A leucine at the very end of the chain marked the binding site on the target, a DUF493 domain-containing protein from Chlorobiales. The binder was a nanobody. All structures and binding outcomes described here were computed, not measured.

Target sequence: MKDISFDRLQARLDEEKYPSPFVFKFIAPLERVNDVIKIFNPSPVTTKSSRNGNYISVTAELEMHSSSEIISIYRAASAIDGVILL

Starting nanobody: QVQLVESGGGSVQPGGSLRLSCVVSGYTSSKLLSGWFRQVPGKGLEWVSGITDNGLILYYADSVKGRFTISQDNAKNTVYLQMNSLKPEDTAMYYCAAIIDDEDEDVIPFYWGKGTQVTVSS

The two are predicted to dock like this:
């Protein structure tokens, strides 16, 4: 099980004014990409395939209303097996 | 071309410390993530630690949490792994790795170095 520290991200996000646009970029295994896209529904995402098609980057820009809202999306994505948070 | 060059490996006694360095160069687009894998002899690759380029998200394997610290100096294009309280189980070849977003390609390439050996023994 990997351990992900959001402490620095939380501290940085607490300095921002909300609402604010925020760009999420996650890398998912092909078999998990739909689970990642569902985190952002109904907001549109942009996808980009790896050379072998085994990984998909998912990029989404959303209007966020708090640092806690942003962190909750990172935590939801981190729960999906094999997803890399960028 | 992208190059990842590791250094800082060596031999230490249990409880000792080492600091690994990796210089990441030759990219023209965005470096998104860098970090470390290791390979224990007779076993597969194990992910160890990673850091996003903005330094805001840090990753650690459970086996190294609390003992290893990842950091970076982007002015020097260098990623560091501070390894404290080393155990014989940490003996492995350590590989630097990076995800670099090549905006001219439809892929996100994953790059690795040649590795630096860490040996922990009495």
């Amino acid at each position: 099980m990997k351990d992900i520290s959001f402490d620095r991200l939380q501290a940085r996000l607490d300095e921002e004014k909300y609402p604010s646009p925020f760009v999420f970029k996650f890398i998912a295994p092909l078999e998990r990409v739909n689970d990642v896209i569902k985190i952002f529904n109904p907001s549109p995402v942009t996808t980009k395939s790896s050379r072998n098609g085994n990984y998909i980057s998912v990029t989404a820009e959303l209007e966020m209303h708090s640092s806690s809202e942003i962190i909750s999306i990172y935590r939801a994505a981190s729960a999906i097996d094999g997803v890399i948070l960028l | 071309q992208v190059q990842l060059v590791e250094s800082g490996g060596g031999s230490v006694q249990p409880g000792g410390s080492l600091r690994l360095s990796c210089v990441v160069s030759g990219y023209t687009s965005s470096k998104l993530l860098s970090g470390w894998f290791r390979q224990v002899p007779g076993k597969g690759l194990e992910w160890v630690s990673g850091i996003t380029d903005n330094g805001l998200i840090l990753y650690y394997a459970d086996s190294v949490k609390g003992r290893f610290t990842i950091s970076q100096d982007n002015a020097k294009n260098t990623v560091y792994l501070q390894m404290n309280s080393l155990k014989p189980e940490d003996t492995a070849m350590y590989y630097c790795a990076a995800i670099i977003d090549d905006e001219d390609e439809d892929v996100i390439p994953f790059y690795w170095g040649k590795g630096t050996q860490v040996t922990v023994s009495s």

Residues were numbered sequentially along each chain, not by an antibody scheme. In the starting model, binder Leu32 and Thr52 rested on that terminal leucine, Leu86. CDR2 ran along the target's N-terminal strand and helix, while CDR3 reached target Ile27 and the stretch from Lys48 to Arg51. Each design was made from the best so far, called the parent sequence.

## Design 1: I57H and E105D

With I57H and E105D, the nanobody was predicted to bind less readily. Binder Ile57 had nestled against target Leu9, Tyr74 and Leu85, whereas binder Glu105 had only grazed target Lys48. The variant could not be placed reliably. Polar histidine may have suited the hydrophobic patch poorly, though neither mutation was tested alone.

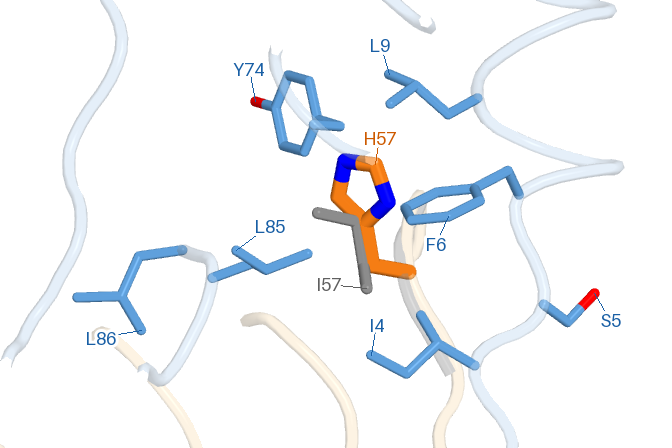
I57H, laid onto the earlier pose near target Leu9, Tyr74 and Leu85, with the old side chain gray, the new one orange and target residues blue. These views use one predicted model apiece and draw its polar contacts as dashes; a bond that most other predictions lack is treated as absent in the text.

## Design 2: T52Q and D102S

The T52Q and D102S variant had weaker modelled binding than the parent sequence. Binder Thr52 had leaned on target Leu86, and binder Asp102 had scarcely reached target Lys48. No dependable complex emerged, so crowding of Leu86 by the longer glutamine remained only a possibility.

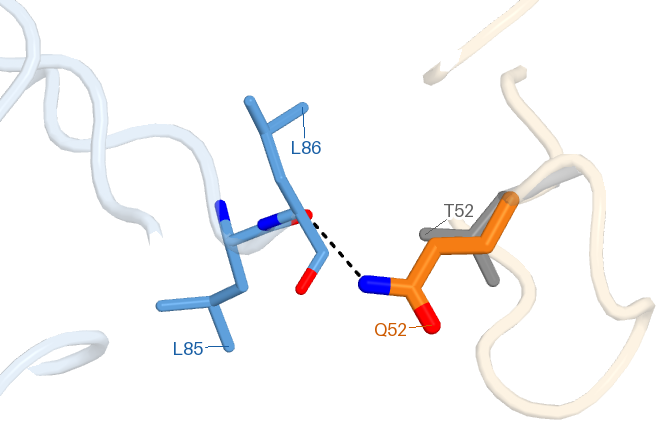
T52Q beside target Leu85 and Leu86.

## Design 3: I57V and L58Q

I57V and L58Q produced looser predicted binding, with no well-defined pose. Binder Leu58 had lain against target Arg8 and hydrogen-bonded to Ser5, backbone to backbone. Making it polar while shortening the neighboring Ile57 plausibly thinned the hydrophobic face of CDR2.

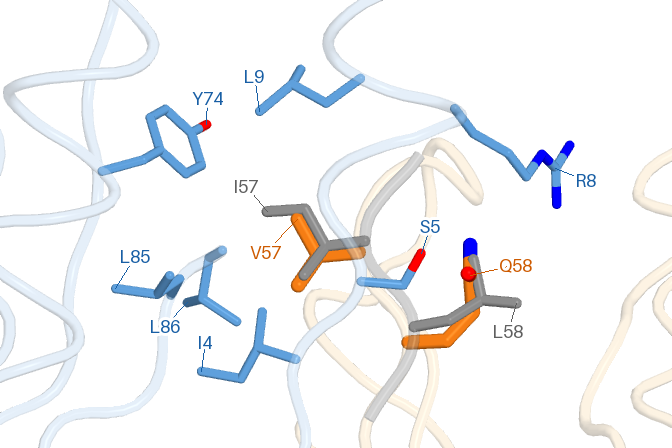
I57V and L58Q with target Ser5, Arg8, Leu9, Tyr74 and Leu85.

## Design 4: L33F and V107I

L33F and V107I pushed computed binding upward, and this design became the parent sequence. Binder Leu33 had only brushed target Ile84 and Leu86, but Phe33 packed against both. Binder Val107 had touched target Ser50 and Arg51; Ile107 met Ile27 and Ser50 and formed a backbone hydrogen bond with Ser49. Binder Phe110 also reached target Ile84. Larger nonpolar side chains probably filled the interface better, although the two effects could not be separated.

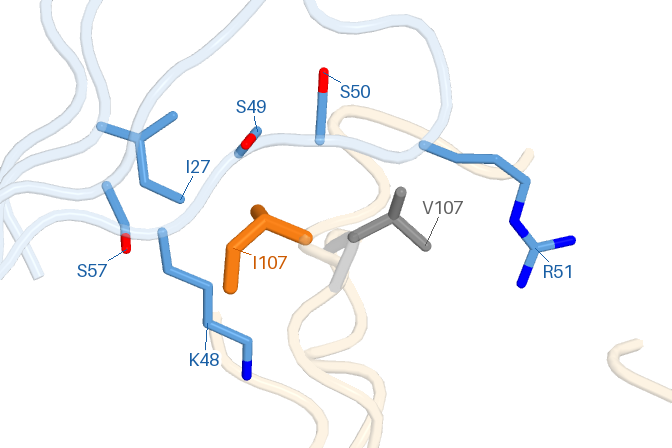
V107I near target Ile27, Ser49, Ser50 and Arg51.

## Design 5: D101I and F110M

Carrying D101I and F110M, the nanobody was expected to bind less readily. The salt bridge from binder Asp101 to target Lys48 disappeared, as did the contact of binder Phe110 with target Ile84. Neither replacement engaged the target steadily, and new packing of binder Ile108 against target Ile27 and Ser57 apparently did not compensate.

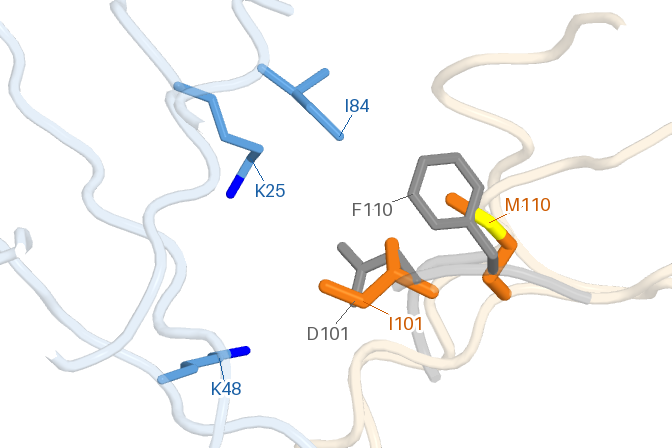
D101I and F110M with target Lys25, Lys48 and Ile84.

## Design 6: Y59D

The Y59D variant was predicted to bind more weakly than the parent sequence. Binder Tyr59 had rested on target Ile4 and hydrogen-bonded to the Leu85 backbone. In a different pose, Asp59 instead formed a salt bridge with target Lys25. The charge pair seemed a poor substitute for tyrosine's combination of ring and hydroxyl.

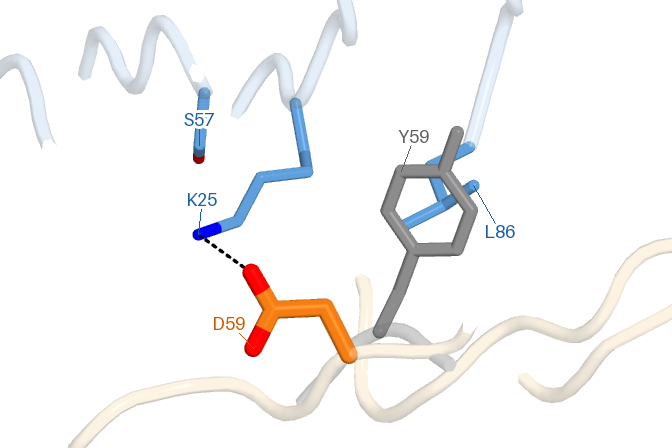
Y59D near target Lys25, Ser57 and Leu86, with the old binder laid onto the new pose.

## Design 7: P109A

P109A produced tighter modelled binding and was carried forward. Binder Pro109 had pressed against target Ser50 and Tyr55, whereas Ala109 merely skimmed Arg51. However, binder Ile108 gained a backbone hydrogen bond with target Ser49 and packing against Ser50 and Ser57. Removing the rigid proline may have let CDR3 settle along this strand, outweighing the contacts that binder Ile99 and Phe110 lost with target Ile84.

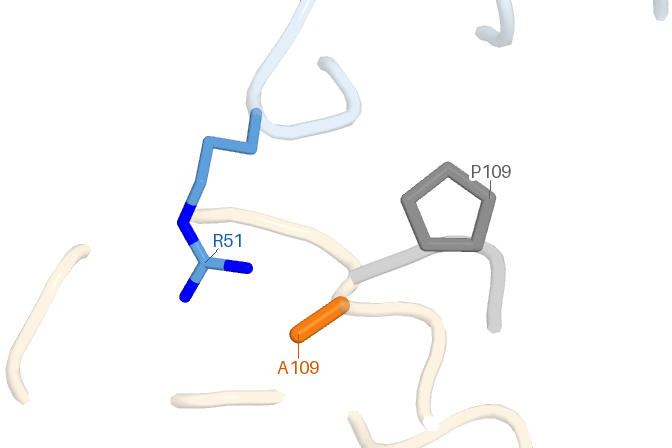
P109A near target Arg51, with the old binder laid onto the new pose.

## Design 8: Y59Q

Y59Q drove predicted binding sharply downward. The variant had no reliable placement, whereas binder Tyr59 had engaged target Ile4 and the Leu85 backbone. Together with Y59D, this suggested that a polar group could not replace the reach and packing surface of tyrosine.

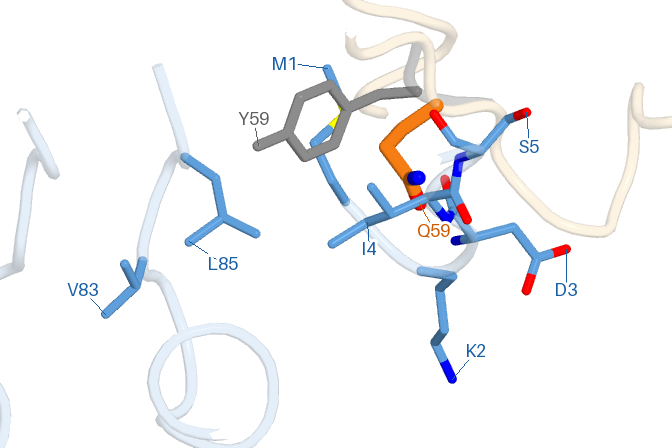
Y59Q, laid onto the earlier pose near target Lys2, Ile4 and Leu85.

## Design 9: L32F and F110P

With L32F and F110P, the nanobody was predicted to bind far less readily. Binder Phe32 kept the leucine's contacts with target Lys25 and Leu86. Binder Phe110, which in this parent sequence lay against target Ser50 and Tyr55, gave way to a proline with no lasting contact. Losing the aromatic ring or constraining the loop could explain the result, but L32F may also have contributed.

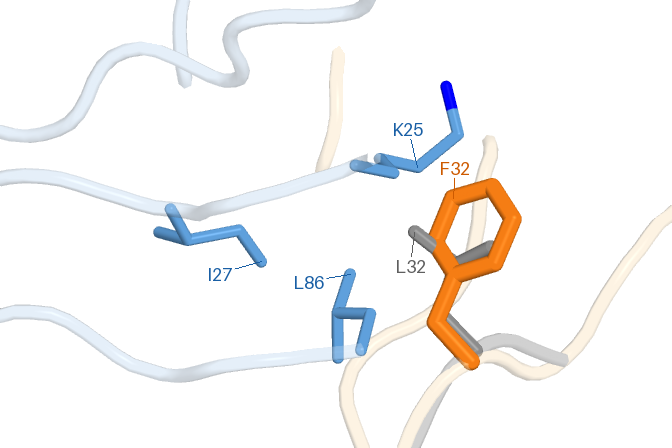
L32F beside target Lys25, Ile27 and Leu86.

## Design 10: F33N

The F33N variant had much weaker computed binding than the parent sequence, and its pose was uncertain. Binder Phe33 had covered target Ile84 and Leu86, aliphatic side chains that a small, polar asparagine was probably ill suited to bury.

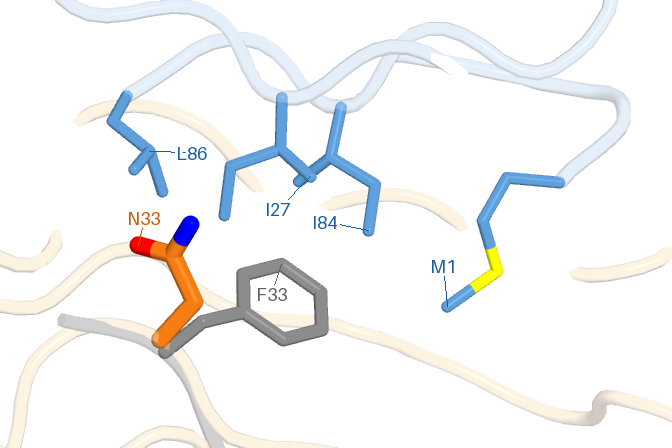
F33N, laid onto the earlier pose near target Ile84 and Leu86.

## Design 11: G50F

G50F produced roughly equivalent predicted binding and was not retained. Neither glycine nor phenylalanine at binder position 50 touched the target consistently, which may explain why the added bulk mattered little.

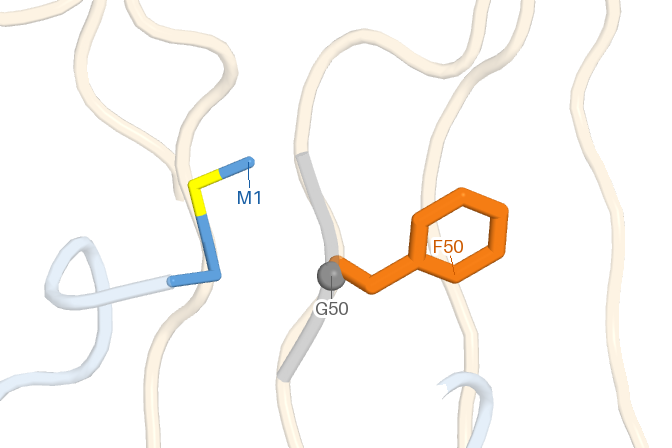
G50F with target Met1.

## Design 12: I107R

I107R pushed modelled binding downward. Binder Arg107 still lay against target Arg51, as isoleucine had, but brought like charges together. Their repulsion probably outweighed a new salt bridge between binder Asp102 and the same target arginine.

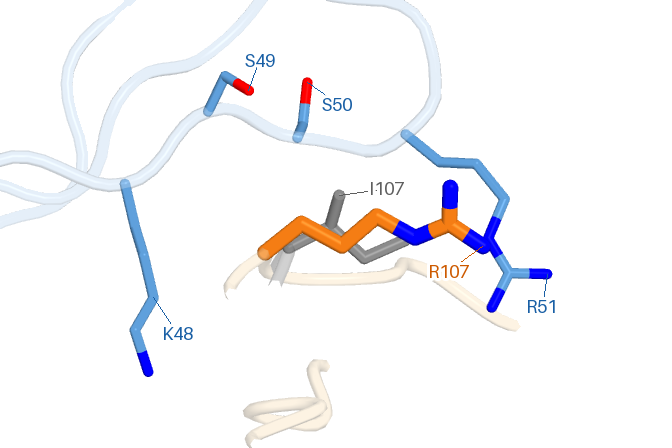
I107R alongside target Lys48, Ser49, Ser50 and Arg51.

## Design 13: D53G and D106N

With D53G and D106N, the nanobody was expected to bind more readily, and both mutations entered the parent sequence. Binder position 53 had no persistent target contact before or after. Binder Asp106 had formed a salt bridge with target Lys48, whereas Asn106 only grazed Lys48 and Ser49. The contacts did not explain the gain.

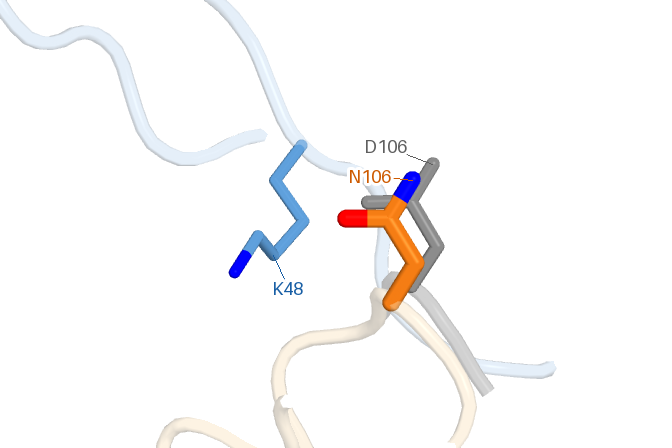
D106N beside target Lys48.

## Design 14: G55W and L56Q

The G55W and L56Q variant was predicted to bind far more weakly than the parent sequence. Binder Leu56 had packed against Arg8, Leu9 and Arg12 of the target helix and hydrogen-bonded to the Leu9 backbone. Gln56 made only a backbone hydrogen bond to target Arg8, formerly supplied by binder Gly55, while Trp55 reached target Leu9, Leu13 and Phe22.

Elsewhere, hydrogen bonds to target Arg51 appeared, but binder Phe33, Leu58 and Ile108 lost contact with target Leu86, Arg8 and Tyr55, respectively. The pair seemed to disturb the fit well beyond CDR2.

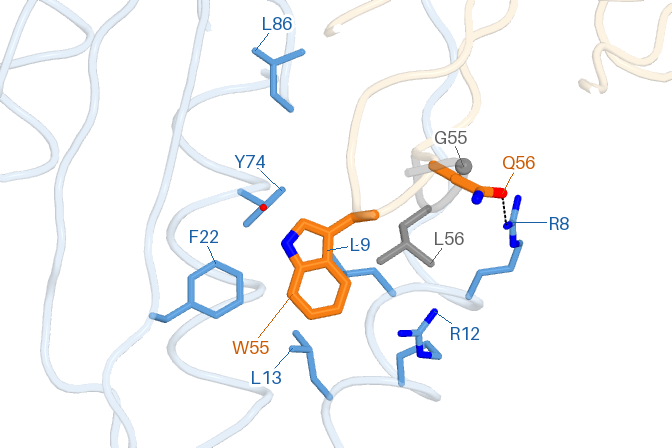
G55W and L56Q near target Arg8, Leu9, Arg12, Leu13 and Phe22, with the old binder laid onto the new pose.

## Design 15: F33H

F33H produced much looser computed binding, and no trustworthy complex was obtained. Histidine kept a ring at binder position 33, but a smaller, more polar one. As with F33N, the likely need was for hydrophobic bulk against target Ile84 and Leu86.

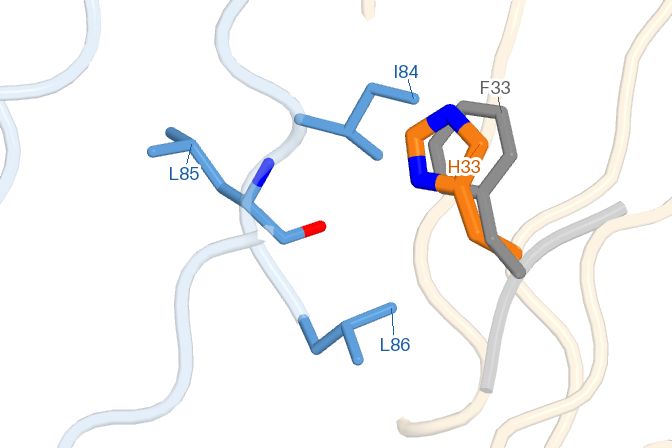
F33H beside target Ile84, Leu85 and Leu86.

## Design 16: I108P and F110L

I108P and F110L sent predicted binding steeply downward. Binder Pro108 kept the isoleucine's contacts with target Ile27 and Ser57 but lost those with Ser50 and Tyr55. The backbone hydrogen bond to target Ser49 also vanished, consistent with proline's lack of an amide hydrogen. Binder Leu110 did not hold target Ser50 and Tyr55 as Phe110 had, and binder Ile99 and Asp101 released target Ile27 and Lys48, respectively. Added CDR2 packing apparently could not offset these losses.

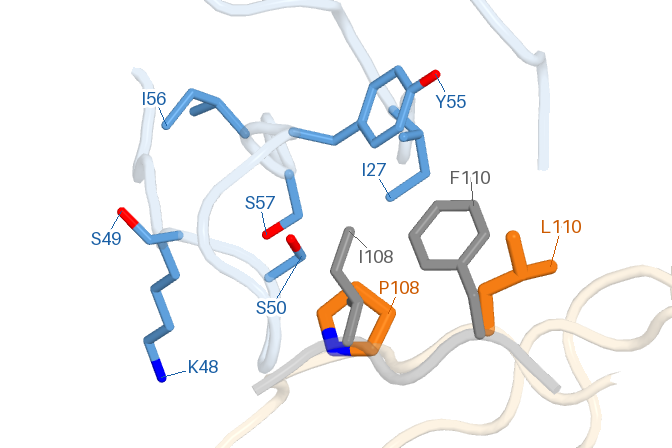
I108P and F110L with target Ile27, Ser49, Ser50, Tyr55 and Ser57.

## The final design

Design 13 was the best overall, with far better predicted binding than the starting nanobody. It carried L33F, D53G, D106N, V107I and P109A.

Final sequence: QVQLVESGGGSVQPGGSLRLSCVVSGYTSSKLFSGWFRQVPGKGLEWVSGITGNGLILYYADSVKGRFTISQDNAKNTVYLQMNSLKPEDTAMYYCAAIIDDEDENIIAFYWGKGTQVTVSS

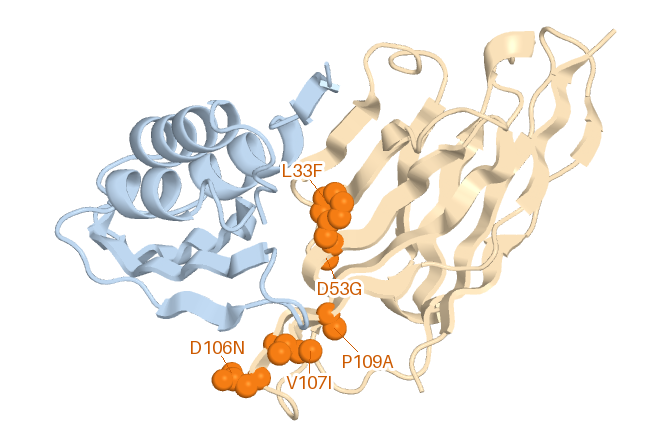
The whole final complex, with the target pale blue, the binder pale orange and side chains that differ from the start as orange spheres.

## What the predictions favored

The predictions favored hydrophobic cover for the target's C-terminal residues, particularly binder Phe33 over Ile84 and Leu86, with binder Leu32 and Thr52 also meeting Leu86. Along the target's N-terminal strand and helix, they favored a CDR2 with small Gly55, aliphatic Leu56, Ile57 and Leu58, and the ring and hydroxyl of Tyr59. In CDR3, the preferred arrangement combined nonpolar Ile107, Ile108 hydrogen-bonded to the target Ser49 backbone, small Ala109, and aromatic Phe110 against target Ser50 and Tyr55. Acidic binder Asp101 and Glu105 paired with target Lys48 and Arg51, respectively.

Single mutations argued against polar replacements for binder Phe33 or Tyr59, proline at 109, and a positive charge at 107 beside target Arg51. Paired mutations argued, less conclusively, against bulk at binder position 55, polar side chains at 56 to 58, and proline at 108 or 110.